Biochemist: The target is flavin reductase from Micromonospora: MSPERAVRPGRPPHTPLRPTWCCRTDGQPWPCGEARLVLRAEYEHNPTGLSVYLAGLMYEAMRDLYHLNPYDAPAPQALFARFLAWTRPRHHPTPTRRSCSHSS

The starting nanobody, numbered sequentially, is: QWQLVESGGGLVQAGGSLRLSCTASGFTISIYDVAWYRQTAGNEREWVAFISSRGRPSYAKSVKGRFTISRDNAKNTVYLQMNSLKPEDTAVYYCATFRRRGTDWHKIHWGQGTPVTVSS

The predicted pose of the binder on its target:
């Protein structure tokens, strides 16, 4: 059986269903776990490009979700956490040690 | 046991009307938000209309004024009344149910689709 051919930009069917922004396939809030894995792999060598792409989508999600429920639309901070925070390198405590001399 | 079934699709002339139904069995549709989507070959699914569990409707620009979404919770059904149909409305129409958890929507159920053909 052929999956959806209209998936863009040529990705598997873990794409957003607008205007609710659920994953079309697993029903979780998009970007879902599978979408995140695929996007990290696709943008492995272009992390800035991933952030730019997702920021554009976050803006579109903000508009859609506001139109559906203006009384209880997500705050911008919540949308940032959902769309962008997972793409950044894990924050470490400020490194106070210059070496890991005893690594096993 | 849990099913969400679309019906009411078919062949209709341009300018005509159809009423699609999205009926739940094995669960109560009244607690869900519901949306209609449509899909043509080679394209992504396009949103058509949304109705909240409390009855607030929203429409895509391409159908506003021609389509009306409504719910009849006693019949466990959501309807899409499609008037003034155009050939570009030809698609397979799907309904889906959603539930909001916090600020996030989750798709819970997805129908199998009902085809609509609008001939010129």
């Amino acid at each position: 059986m052929s999956p959806e051919r209209a998936v863009r930009p040529g990705r598997p069917p873990h794409t957003p269903l607008r205007p609710t922004w659920c994953c079309r396939t697993d029903g979780q809030p998009w970007p879902c776990g599978e979408a995140r894995l695929v996007l990290r792999a696709e943008y492995e060598h272009n992390p800035t490009g991933l952030s730019v792409y997702l920021a554009g989508l976050m803006y579109e999600a903000m508009r859609d979700l506001y139109h559906l429920n203006p009384y209880d639309a997500p705050a911008p901070q919540a949308l940032f956490a959902r769309f962008l925070a997972w793409t950044r390198p894990r924050h470490h405590p400020t490194p106070t040690r210059r070496s890991c001399s005893h690594s096993s | 046991q849990w099913q969400l079934v679309e019906s009411g699709g078919g062949l209709v002339q341009a300018g005509g009307s159809l009423r699609l139904s999205c009926t739940a069995s094995g669960f109560t549709i009244s607690i869900y938000d519901v949306a209609w989507y449509r899909q043509t070959a080679g394209n992504e699914r396009e949103w058509v209309a949304f109705i909240s569990s409390r009855g607030r409707p929203s429409y895509a620009k391409s159908v506003k004024g021609r389509f009306t979404i409504s719910r009849d919770n006693a019949k466990n059904t959501v309807y899409l009344q499609m008037n003034s149909l155009k050939p570009e409305d030809t698609a397979v129409y799907y309904c889906a149910t959603f539930r909001r958890r916090g600020t996030d929507w989750h798709k819970i159920h997805w129908g199998q689709g009902t085809p609509v053909t609008v001939s010129s």

Structural biologist: All structures here, and all verdicts on binding, are computed rather than measured.

Biochemist: The binder's F98 rests against target T20 and C22, and its H106 against P29. Does F98S/H106N make a stronger partner?

Structural biologist: No, a weaker one is predicted. S98 has no stable contact and N106 only grazes P29, so lost CDR3 packing is the likely cause.

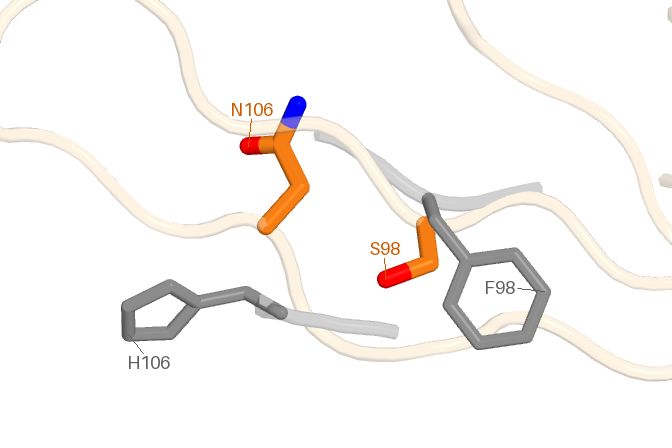
F98S/H106N, with old side chains gray and new ones orange; target residues, otherwise blue, are too distant to appear. Dashes in these pictures mark polar contacts in a single prediction; the description keeps to bonds found in a majority of the models.

Biochemist: In CDR3, R100 skims target N69 and D72 through P74, while K107 holds nothing. Up, down or flat after R100F/K107Q?

Structural biologist: Flat, by prediction. F100 brushes D72, and Q107 meets target G27 with a backbone hydrogen bond, apparently for little net gain.

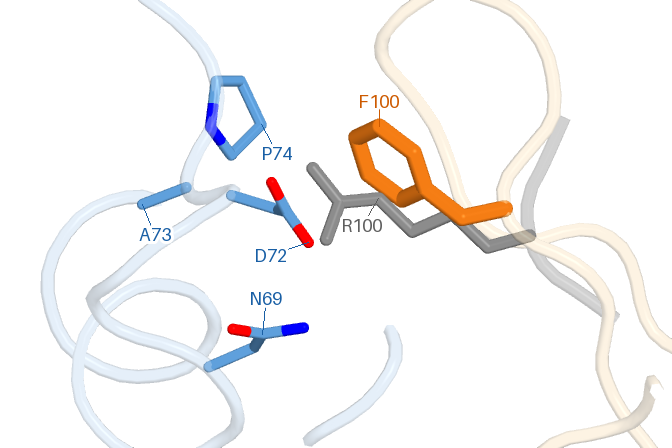
R100F beside target N69, D72, A73 and P74.

Biochemist: F50, in CDR2, lies against target T20 and L68. Is F50L/R100L a downgrade?

Structural biologist: Yes, a predicted downgrade. L50 keeps L68 but loses T20, which may outweigh L100 reaching target L65 and binder W47 reaching L68.

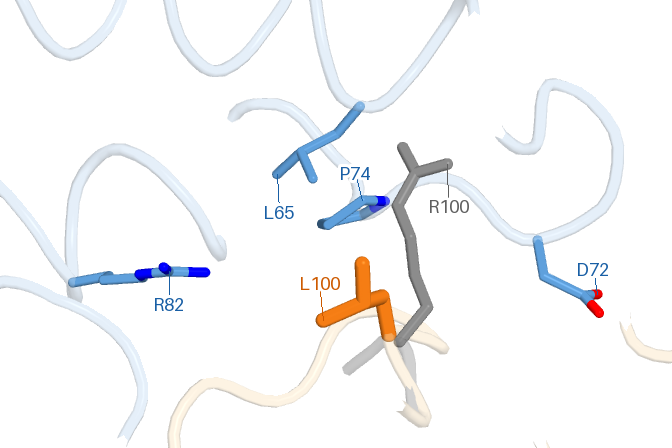
R100L with target L65, D72, P74 and R82.

Biochemist: Would F50Y/F98Y, adding hydroxyls to both rings on target T20, bind better or worse?

Structural biologist: About the same, computationally. Y50 keeps only L68, while Y98 retains its packing and hydrogen-bonds to T20. Preserving the rings probably suffices.

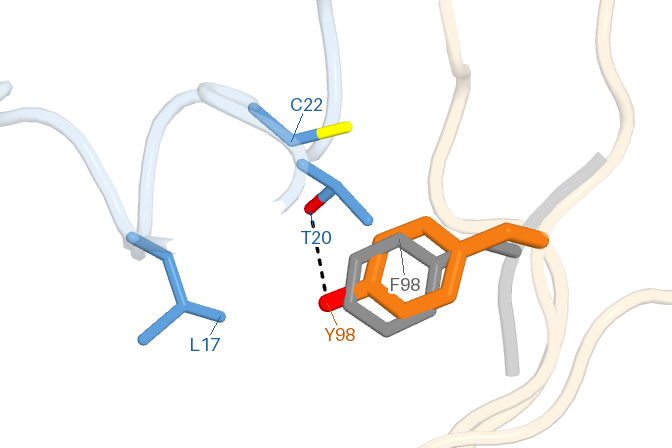
F98Y among target L17, T20 and C22.

Biochemist: How well does it bind after F98N alone removes that ring from T20 and C22?

Structural biologist: Less well, the model suggests. N98 finds no lasting contact and the binder shifts, bringing F50 to target N69. A small polar group seems a poor substitute.

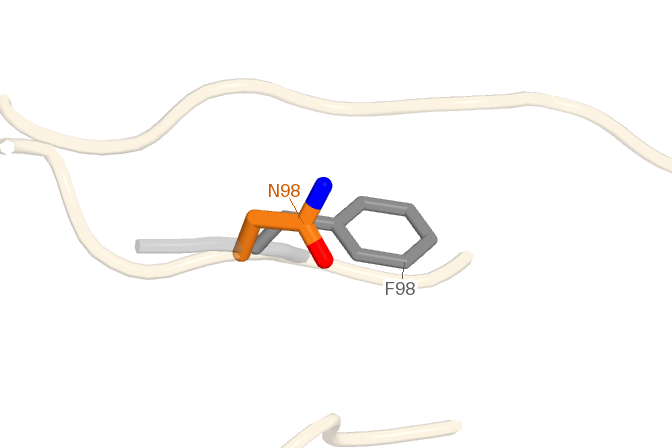
F98N, with no target residue near enough to draw.

Biochemist: S58, in CDR2, grazes target H67 and L68. Does S58G/R100T give a stronger partner?

Structural biologist: No, a weaker one in the model. G58 loses touch, although T100 hydrogen-bonds to target N69 and D72. Binder D33 also approaches D72, so charge repulsion might contribute.

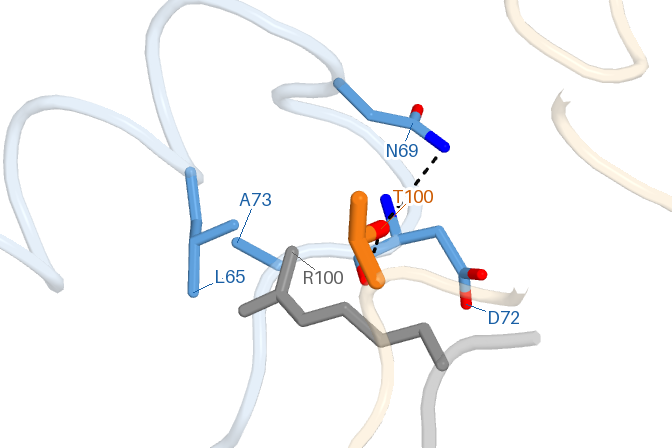
R100T near target L65, N69, D72 and A73.

Biochemist: And S58N, at that same light contact: up, down or flat?

Structural biologist: Predicted flat. N58 hydrogen-bonds to H67 and leans on L68, but binder R56 leaves target P70, perhaps cancelling the benefit.

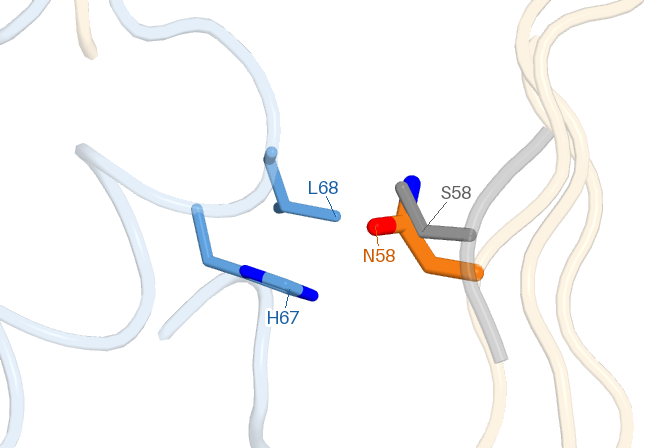
S58N beside target H67 and L68.

Biochemist: F50R/K107T replaces the ring on T20 and L68, plus the idle lysine. Is that a downgrade?

Structural biologist: Yes, a large predicted one. No reliable pose emerges, so I can't describe contacts. Putting a charge where an aromatic ring packed is a plausible cause.

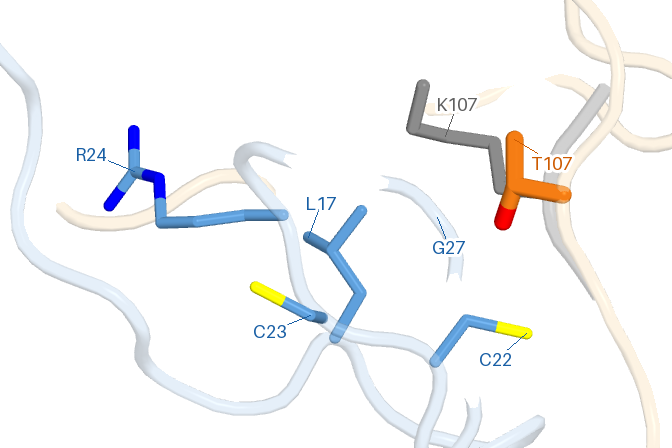
K107T with target L17, C22, C23, R24 and G27.

Biochemist: Binder D104 has no steady partner. Would F98T/D104Y bind better or worse?

Structural biologist: Worse, by prediction. Y104 reaches target P74, but T98 keeps only T20, again suggesting that the ring is missed.

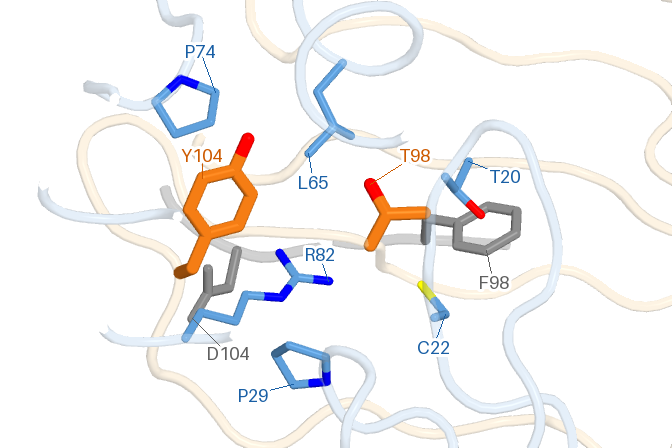
F98T/D104Y with target T20, C22, P29 and P74.

Biochemist: How does it fare when R100G removes the side chain skimming the target's D72 loop?

Structural biologist: Expected binding is about as before. G100 makes no steady contact, so the arginine was probably contributing little.

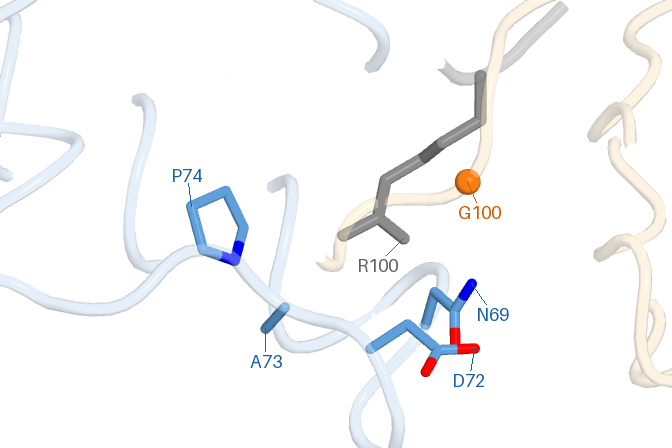
R100G beside target N69, D72, A73 and P74.

Biochemist: Does F98A/K107R, changing the ring on T20 and C22 and the free lysine, make a stronger partner?

Structural biologist: No, a weaker one is computed. A98 loses both contacts, the pose moves, and R107 merely brushes target D26 through Q28.

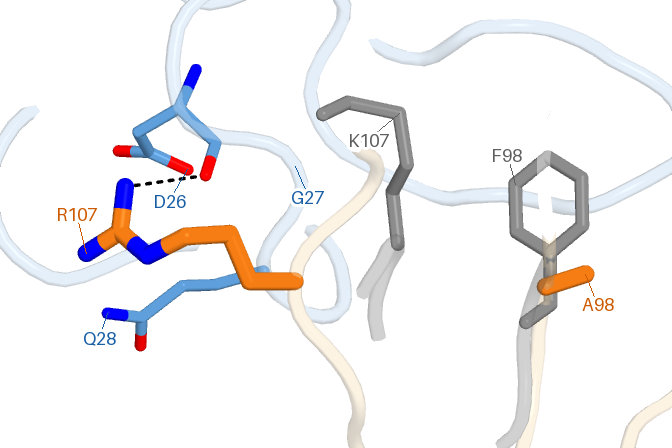
F98A/K107R with target D26, G27 and Q28.

Biochemist: Up, down or flat for F98A by itself?

Structural biologist: Down, in the prediction. Binder R99 gains target D72 and binder D104 gains A78, but A98 holds nothing. Losing the ring is evidently enough to hurt.

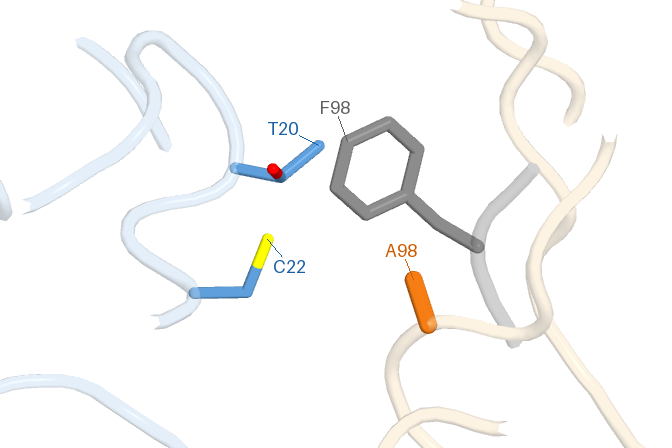
F98A near target T20 and C22.

Biochemist: The current lead is still the starting design, with R100 loosely engaged and K107 free. Is R100N/K107V a downgrade?

Structural biologist: No, a predicted upgrade, and this mutant becomes the current lead. N100 hydrogen-bonds to the target backbone at D72 and A73, while V107 settles against C22. Either change could be responsible.

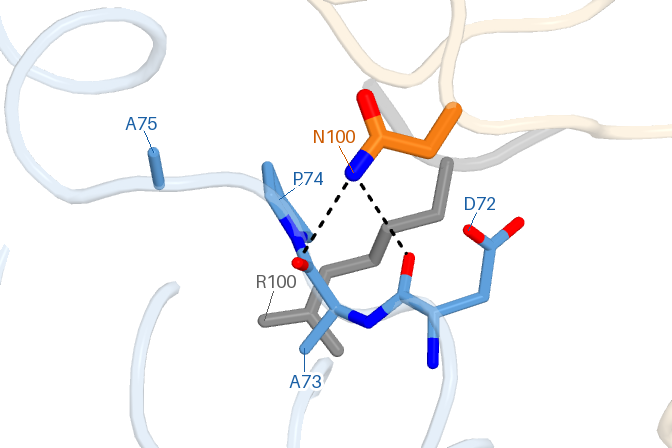
R100N alongside target D72, A73, P74 and A75.

Biochemist: In this lead, G102 and D104 just reach target A78. Would G102W/D104F bind better or worse?

Structural biologist: Far worse, as modelled. Neither ring finds a partner, and N100 loses packing and a hydrogen bond at D72. The added bulk may distort CDR3.

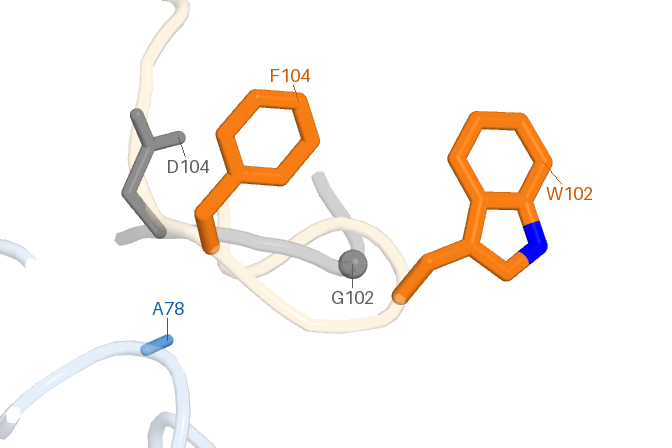
G102W/D104F near target A78.

Biochemist: How well does it bind with only that aspartate changed, as D104L?

Structural biologist: Much less well, by prediction. L104 meets target P29, but the binder shifts and N100 stops packing against D72. Several contacts form elsewhere, so contacts alone don't explain so large a drop.

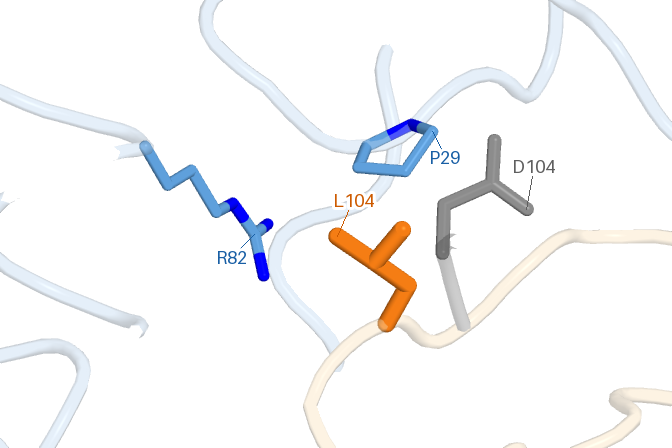
D104L with target P29 and R82.

Biochemist: Binder N100 holds the D72 loop and V107 touches C22. Does N100K/V107L give a stronger partner?

Structural biologist: Yes, a far stronger one is predicted, making it the current lead. K100 forms a salt bridge with D72 and bonds to its backbone. L107 spans C22 and G27, with a backbone hydrogen bond to G27. The pose shifts, trading some contacts: binder Y37 now bonds to target R18 instead of T20, and F98 gains target L17. The longer leucine may seat the binder better, though neither change is isolated.

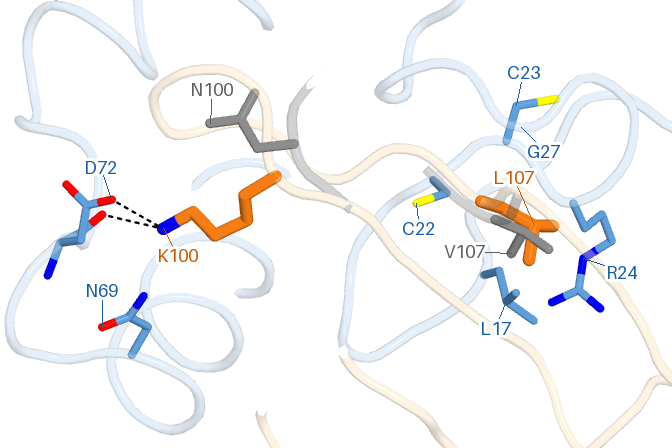
N100K/V107L among target C22, G27, N69 and D72.

Biochemist: With K100 bridging to D72 and binder T103 on target P74, is K100R/T103G up, down or flat?

Structural biologist: Flat, computationally. R100 preserves the D72 interactions. G103 loses P74, perhaps offset by binder W105 reaching target L65 and L68.

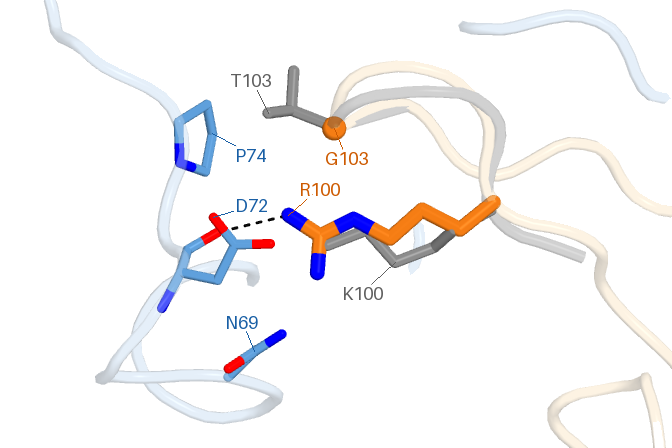
K100R/T103G beside target N69, D72 and P74.

Biochemist: K100L/H106V replaces that bridging lysine and the histidine on target P29. A downgrade?

Structural biologist: No, essentially a lateral move in the model. L100 only grazes target N69, V106 keeps P29, and binder R101 picks up Q28 and P29. The salt bridge seems dispensable, or at least replaceable. The lead stands.

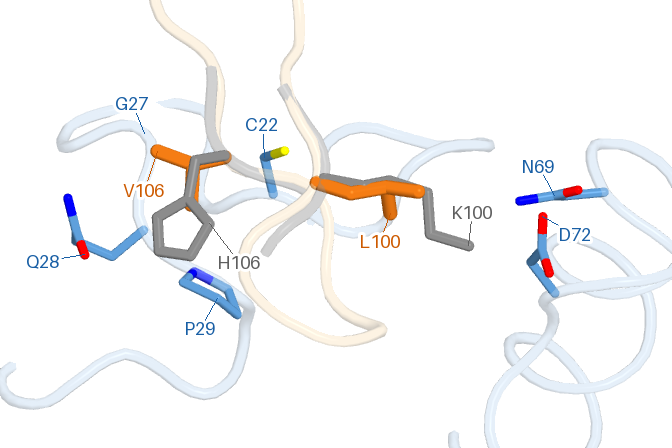
K100L/H106V with target Q28, P29, N69 and D72.

Biochemist: W105, in the lead's CDR3, rests on target T20. Would W105F bind better or worse?

Structural biologist: Better, by prediction, so it is kept. F105 retains T20 and adds the target's helical L65 and L68. The smaller ring probably fits that hydrophobic surface more snugly.

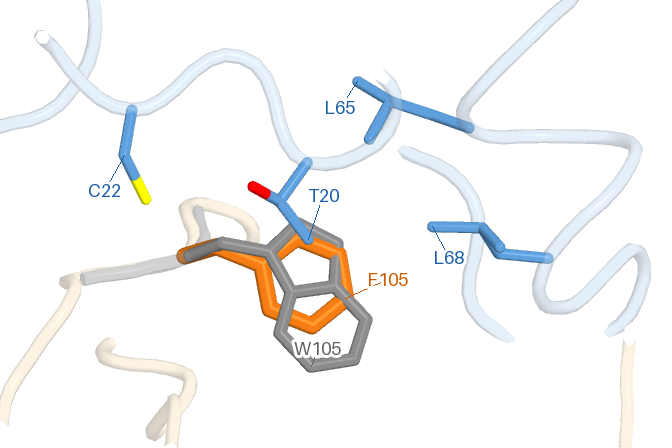
W105F among target T20, C22, L65 and L68.

Biochemist: Which design ranks highest overall?

Structural biologist: The one carrying R100K/W105F/K107L, predicted to bind far better than the start: QWQLVESGGGLVQAGGSLRLSCTASGFTISIYDVAWYRQTAGNEREWVAFISSRGRPSYAKSVKGRFTISRDNAKNTVYLQMNSLKPEDTAVYYCATFRKRGTDFHLIHWGQGTPVTVSS

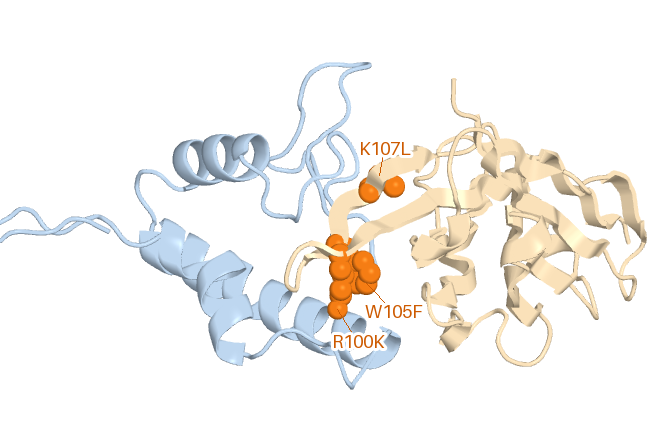
The final complex, with target pale blue, binder pale orange and R100K/W105F/K107L as orange spheres.

Biochemist: So what does this target want from a binder?

Structural biologist: The predictions favor aromatic rings gathered around target T20: phenylalanine or tyrosine at binder positions 50 and 98, and phenylalanine over tryptophan at 105. Together the three rings also cover L17, C22, L65 and L68. An aliphatic residue at 107, especially leucine against C22 and G27, looks favorable too, although it always came with a change at 100. Position 100 is tolerant, with lysine pairing with D72 as one option.

Around that core, the binder's framework sets Y37 and W110 on target L17, W47 on P19 and E44 against R24. Binder H106 covers P29, and D104 ends up in a salt bridge with target R82.

The predictions argue against small residues at 98 and hydrophobic replacements for D104. With less certainty, because those changes came in pairs, they also disfavor giving up the ring at 50.